Substitutions in a nanobody against peptide-methionine (R)-S-oxide reductase

This site on peptide-methionine (R)-S-oxide reductase poses a problem of mixed chemistry. Aromatic rings lie among charged side chains and exposed backbone, across helix, loop and strand, so a binder must cover nonpolar surface without stranding polar groups away from water. All structures and changes in binding described here are computed predictions, unconfirmed by measurement.

Target sequence: MKTLSEFEKYVLLEKGTEAPFSGEYNDFFEDGIYVCKMCEMPLFTSDSKFSGHCGWPSFDSSIENNVKEVLDRDGVRTEIICNHCNSHLGHVFRGEGFTAKNTRHCVNSVSLIFIPKESVK

Starting nanobody: EVQLVESGGGLVQPGRSLTLSCAASGFTVSDYDMGWYRQAPGKQRELVAAIVGKYIFYADSVKGRFTISRDNAKNSIYLQMNSLRPEDTALYYCARWTMGRGDDDFVWGQGTQVTVSS

In silico complex, binder last:
């Protein structure tokens, strides 16, 4: 568990969305893994990260069953949350054709911590 | 049709002030997260100020000098820029966003140029 800033609480707990093109990992393509900001559960690998040009980090697959999909409060979109601590990550969209997996996990940088490949060893 | 039109830019001397305006059409400004970005030559576009839910955010480089505000009657947001410095020189954009499919993710205006020079 990490101490969160007020904005981090807004995103992770109140399901807010960080401003696009502002996040630490939006234009970031280093080798490693992305873990949940709240509980450090591994969520995405760098291999799944792609540029969707959407202004938020985009991943075409998640690690194991560590990302859970739920219906958004708006009744239309699919929210993604950390399956361990239920922290808000963002939304998932399918059918857009950015990669062969045809899936875009659109994720707030604030919801993630990057662990470099070198640090993992 | 959703549009954002920025205005109020210009050439000013250091230490002076400008007010940027962003007129929105096709949506209600109070229903969306919105903000101001800027892009200097050769640099990436950066967030300057934003109204996000109940929160207002400023880039560290502009805190205490810039103020974002919203006028619902005019369906507009503003950026009051005081104590301008040469490093504030950039093309300033108004933006509205949601996470969504396609065109609904992010809407920019055309931008308004601010140049701070002696």

Numbering runs sequentially along each chain, without an antibody scheme. Each mutant is made from, and compared with, the reference, meaning the best design so far.

Binding is evaluated for T to M at position 98, which is predicted to neither help nor hurt. In CDR3, threonine only grazes target W56, while methionine lies against target R77. That contact brings no evident benefit, and threonine stays.

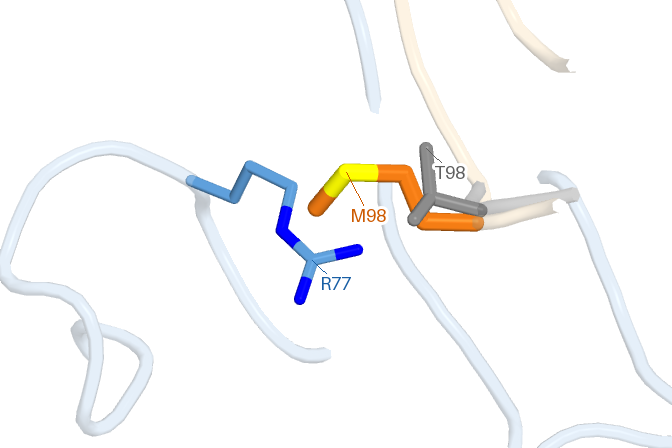
T to M at position 98 beside target R77, with the old side chain gray, the new one orange and the target's residues blue. Each close-up shows one of several predicted models, with close polar atoms joined by dashes; a bond that most other predictions lack is treated as absent in the text.

It seems from the modelling that R to Y at position 101 and D to Y at position 105 are together inconsequential for binding. In CDR3, R101 gives up target F93 and a hydrogen bond to the R94 backbone, and neither tyrosine engages firmly. Contacts shift elsewhere, with binder R45 replacing W108 against target F21, which may compensate. Neither substitution is kept.

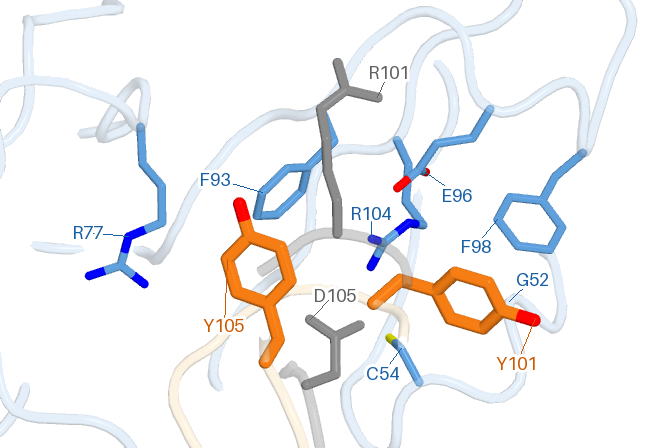
R to Y at position 101 and D to Y at position 105, with target C54, F93, E96 and R104.

When W to V at position 97 and G to V at position 100 are introduced into the reference, predicted binding is weakened. In the reference CDR3, W97 covers target A19, P20 and W56, and the G100 backbone hydrogen-bonds to target R104. The mutant cannot be placed reliably, and neither substitution can be blamed alone. Both are dropped.

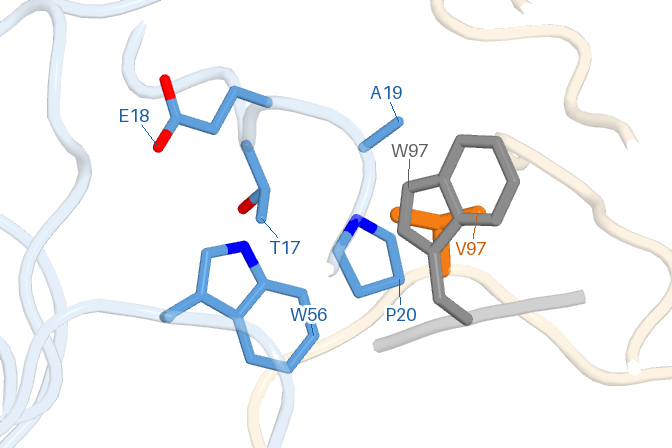
W to V at position 97, with target A19, P20 and W56.

Introduced into the reference, D to S at position 33 produces a computed loss in binding. This CDR1 aspartate only brushes target Y10 and T17, and the mutant's placement is uncertain, so the contacts do not explain the loss. Aspartate stays.

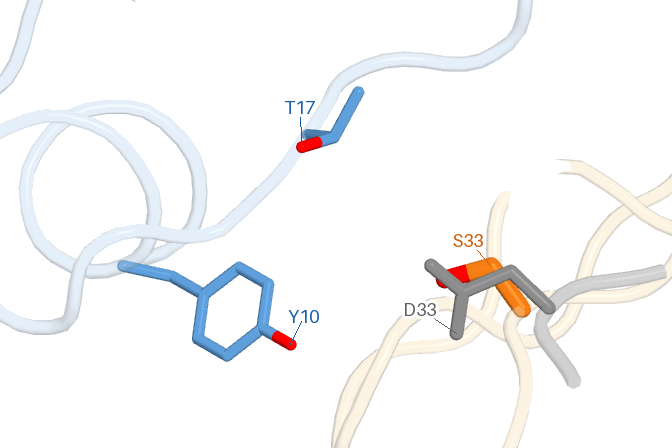
D to S at position 33, with target Y10 and T17.

If T to S at position 98 and G to P at position 100 are tested together, they are expected to come out far behind the reference. No dependable bound structure emerges. Proline restricts the backbone and lacks an amide hydrogen, so it may distort CDR3 near target R104, although serine could contribute. The pair is discarded.

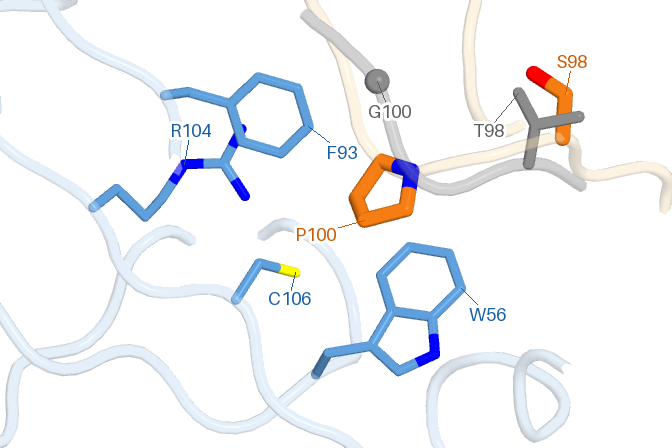
T to S at position 98 and G to P at position 100, with target W56, F93, R104 and C106.

Binding is evaluated for Y to F at position 55, which is predicted to help greatly. The CDR2 tyrosine rests on E6 and Y10 of the target helix. Phenylalanine keeps both and adds target F7, while binder V52 loses touch with target Y10. Without its hydroxyl, the ring probably settles more easily among the helix's aromatic side chains. This mutant becomes the reference.

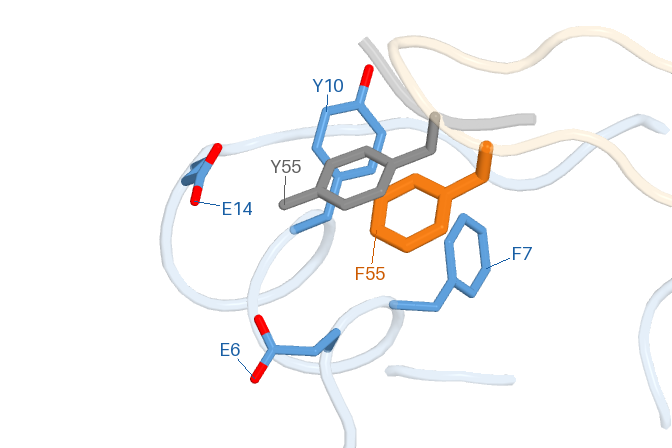
Y to F at position 55, with target E6, F7, Y10 and E14.

It seems that M to E at position 99, when placed in the reference, is strongly unfavorable to modelled binding. The CDR3 methionine nestles among target T17, W56, G90, H91 and C106. Glutamate keeps the backbone hydrogen bond to target R77 and adds a hydrogen bond to H91, but most of the packing disappears, as does binder R101's bond to target R94. Putting a charge in this pocket likely costs more than the new bond repays. Methionine stays.

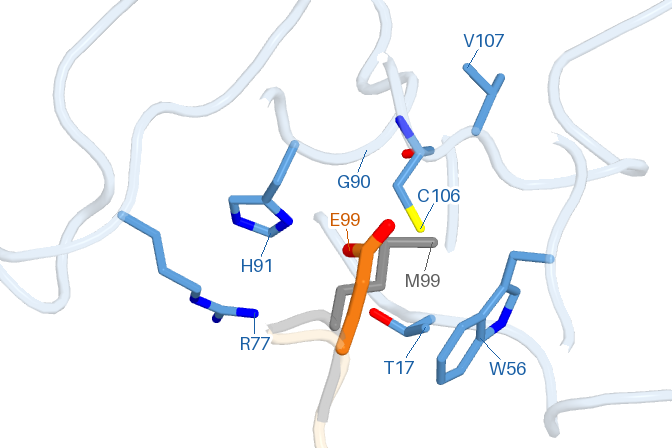
M to E at position 99, with target T17, W56, R77, H91 and C106.

When F to M at position 55 is introduced, computed binding is weakened. Methionine reaches the same target residues, E6, F7 and Y10, and new hydrogen bonds elsewhere, to target Y10 and T17, do not rescue it. A flat, rigid ring may fit this helix better than a flexible chain. Phenylalanine is retained.

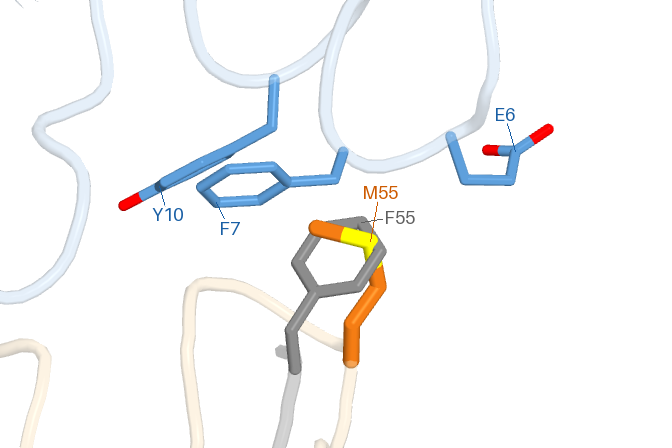
F to M at position 55, with target E6, F7 and Y10.

Introduced into the reference, D to I at position 33 produces a large predicted loss in binding. As with serine, no trustworthy complex results. Aspartate's faint contacts with target Y10 and T17 cannot account for this, so it may instead support the binder's loop shape. It stays.

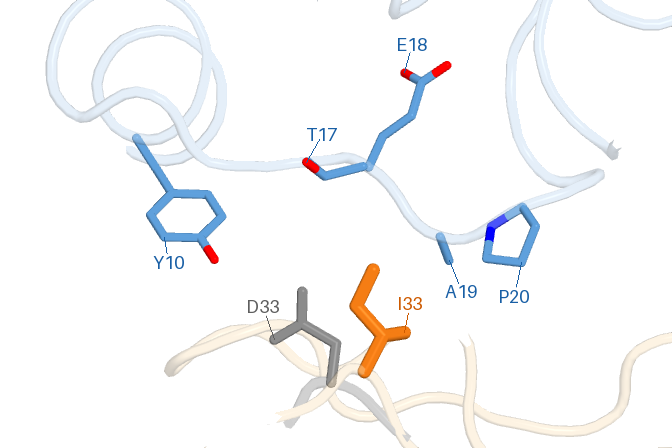
D to I at position 33, with target Y10, T17 and A19.

If F to Y at position 106 is tested, it is expected to come out level with the reference. This CDR3 ring keeps target F21 and C54, trades P20 for W56, and gains a hydrogen bond to the C54 backbone. That bond may merely repay the hydroxyl's lost water. The substitution is not kept.

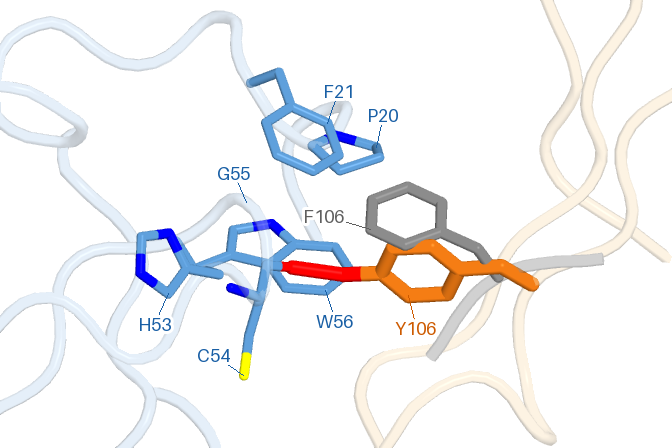
F to Y at position 106, with target P20, F21, C54 and W56.

Binding is evaluated for F to I at position 57 with F to L at position 106, a pair predicted to help. In CDR2, isoleucine meets target F7 just as phenylalanine does. In CDR3, leucine keeps target F21 but releases P20 and C54. Smaller nonpolar side chains may fit with less strain, but the contacts do not explain the gain, and neither substitution can take sole credit. Both enter the reference.

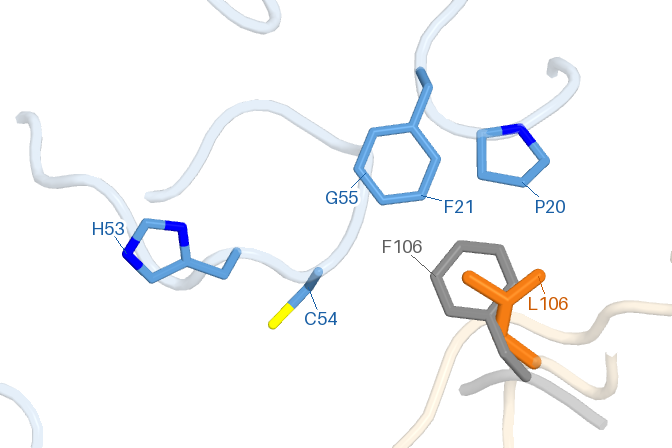
F to L at position 106, with target P20, F21 and C54.

It seems that K to R at position 54, when placed in the reference, is favorable to predicted binding. The CDR2 lysine pairs with target E14 in the starting design but hardly reaches it in the current reference. Arginine forms the salt bridge, plausibly helped by its longer reach and broad guanidinium group. It is carried forward.

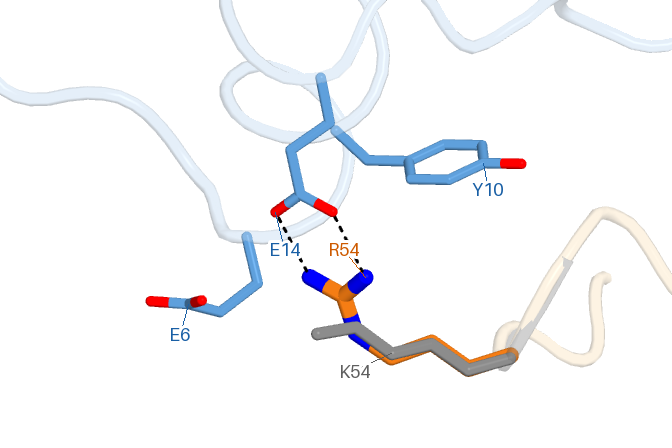
K to R at position 54, with target E6, Y10 and E14.

When V to Q at position 52 is introduced, modelled binding is greatly weakened. In CDR2, glutamine keeps valine's contact with target F7, adds A19 and hydrogen-bonds to the T17 backbone, while binder R54 gains a salt bridge to target E6. These additions leave the loss unexplained, though a larger polar group may be costly to bury here. Valine stays.

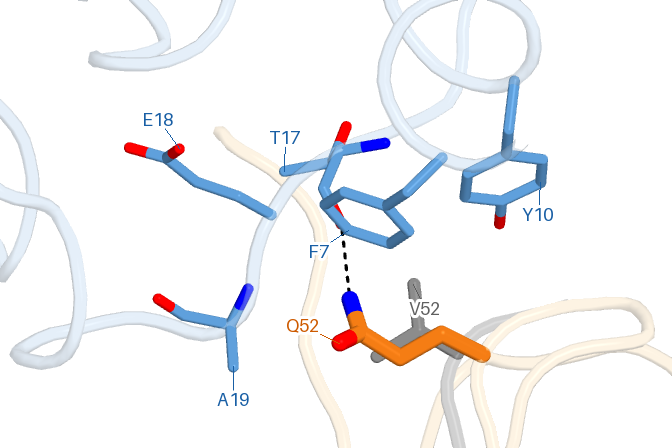
V to Q at position 52, with target F7, T17 and A19.

Introduced into the reference, T to I at position 98 produces no net change in computed binding. Both side chains only skim target W56 and R77, and a new salt bridge from binder R101 to target E96 brings no apparent advantage. Like the methionine mutant, this suggests a peripheral position. Threonine remains.

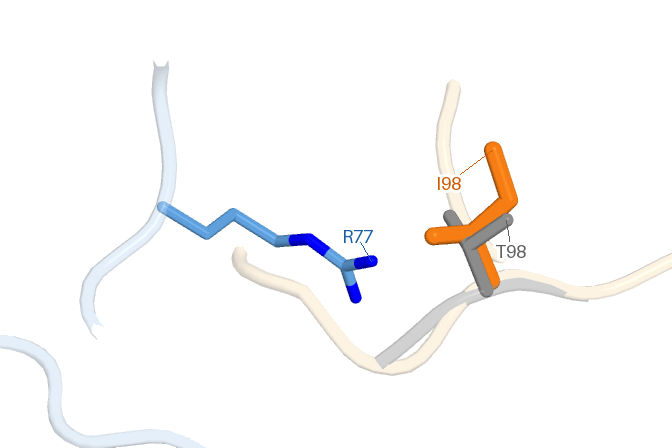
T to I at position 98, with target R77.

If G to S at position 100 is tested, it is expected to come out far behind the reference. The backbone hydrogen bond to target R104 vanishes, binder R101 loses its bond to target R94, and binder L106 slips from target F21 to P20. CDR3 probably needs glycine's small size or backbone freedom here, which also fits the double mutants containing valine and proline. Glycine stays.

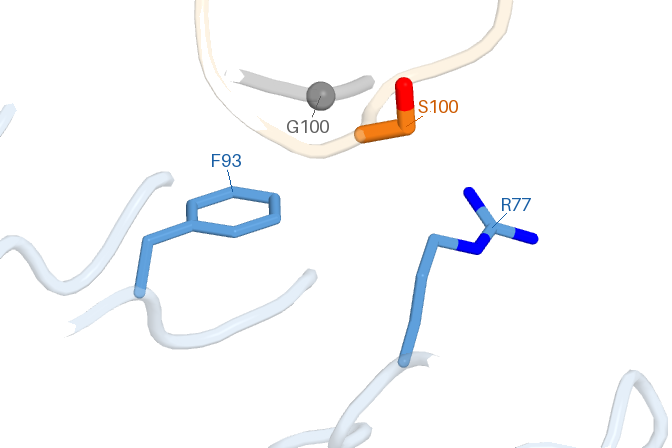
G to S at position 100, with target R77 and F93.

Binding is evaluated for F to K at position 55, which is predicted to hurt severely. Lysine forms a salt bridge with target E6 and still lies along Y10, but abandons F7. An exposed charge pair seems a poor exchange for aromatic packing, and phenylalanine stays.

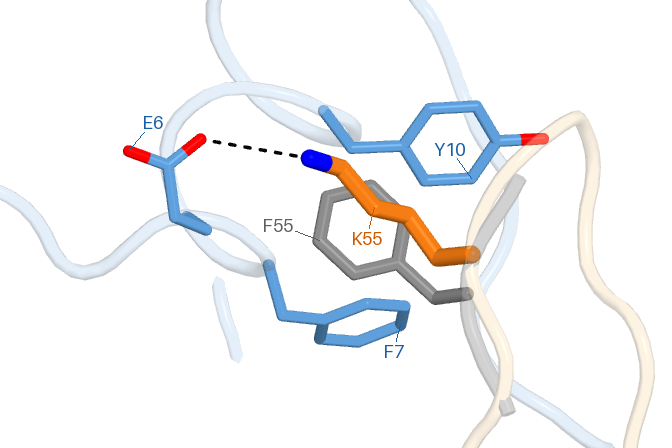
F to K at position 55, with target E6, F7 and Y10.

The best design overall carries K to R at position 54, Y to F at position 55, F to I at position 57 and F to L at position 106. It is predicted to bind far better than the start, and its interface is modelled with confidence.

Final nanobody: EVQLVESGGGLVQPGRSLTLSCAASGFTVSDYDMGWYRQAPGKQRELVAAIVGRFIIYADSVKGRFTISRDNAKNSIYLQMNSLRPEDTALYYCARWTMGRGDDDLVWGQGTQVTVSS

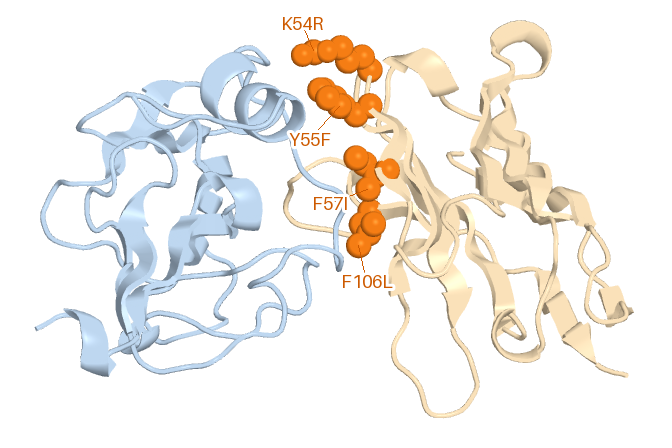
The final complex, with the target pale blue, the binder pale orange and the side chains that differ from the start as orange spheres.

Against the target helix, the predictions favor a CDR2 with phenylalanine at position 55, ahead of tyrosine, methionine or lysine, along with compact valine at 52 and arginine at 54 facing target E14. Isoleucine at 57 and leucine at 106 are favored as a pair. In CDR3, they favor methionine at 99 in the pocket beside target W56, and glycine at 100. Binder W97 covers target A19, P20 and W56, and framework Y37, L47 and W108 line the target loop from A19 to S22, though none of these binder residues is varied alone.

Position 98 appears to tolerate methionine or isoleucine, and positions 101 and 105 a pair of tyrosines. The predictions argue against replacing binder D33 or G100, and against trading nonpolar side chains at 52, 55 or 99 for polar or charged ones, even when a new hydrogen bond or salt bridge results.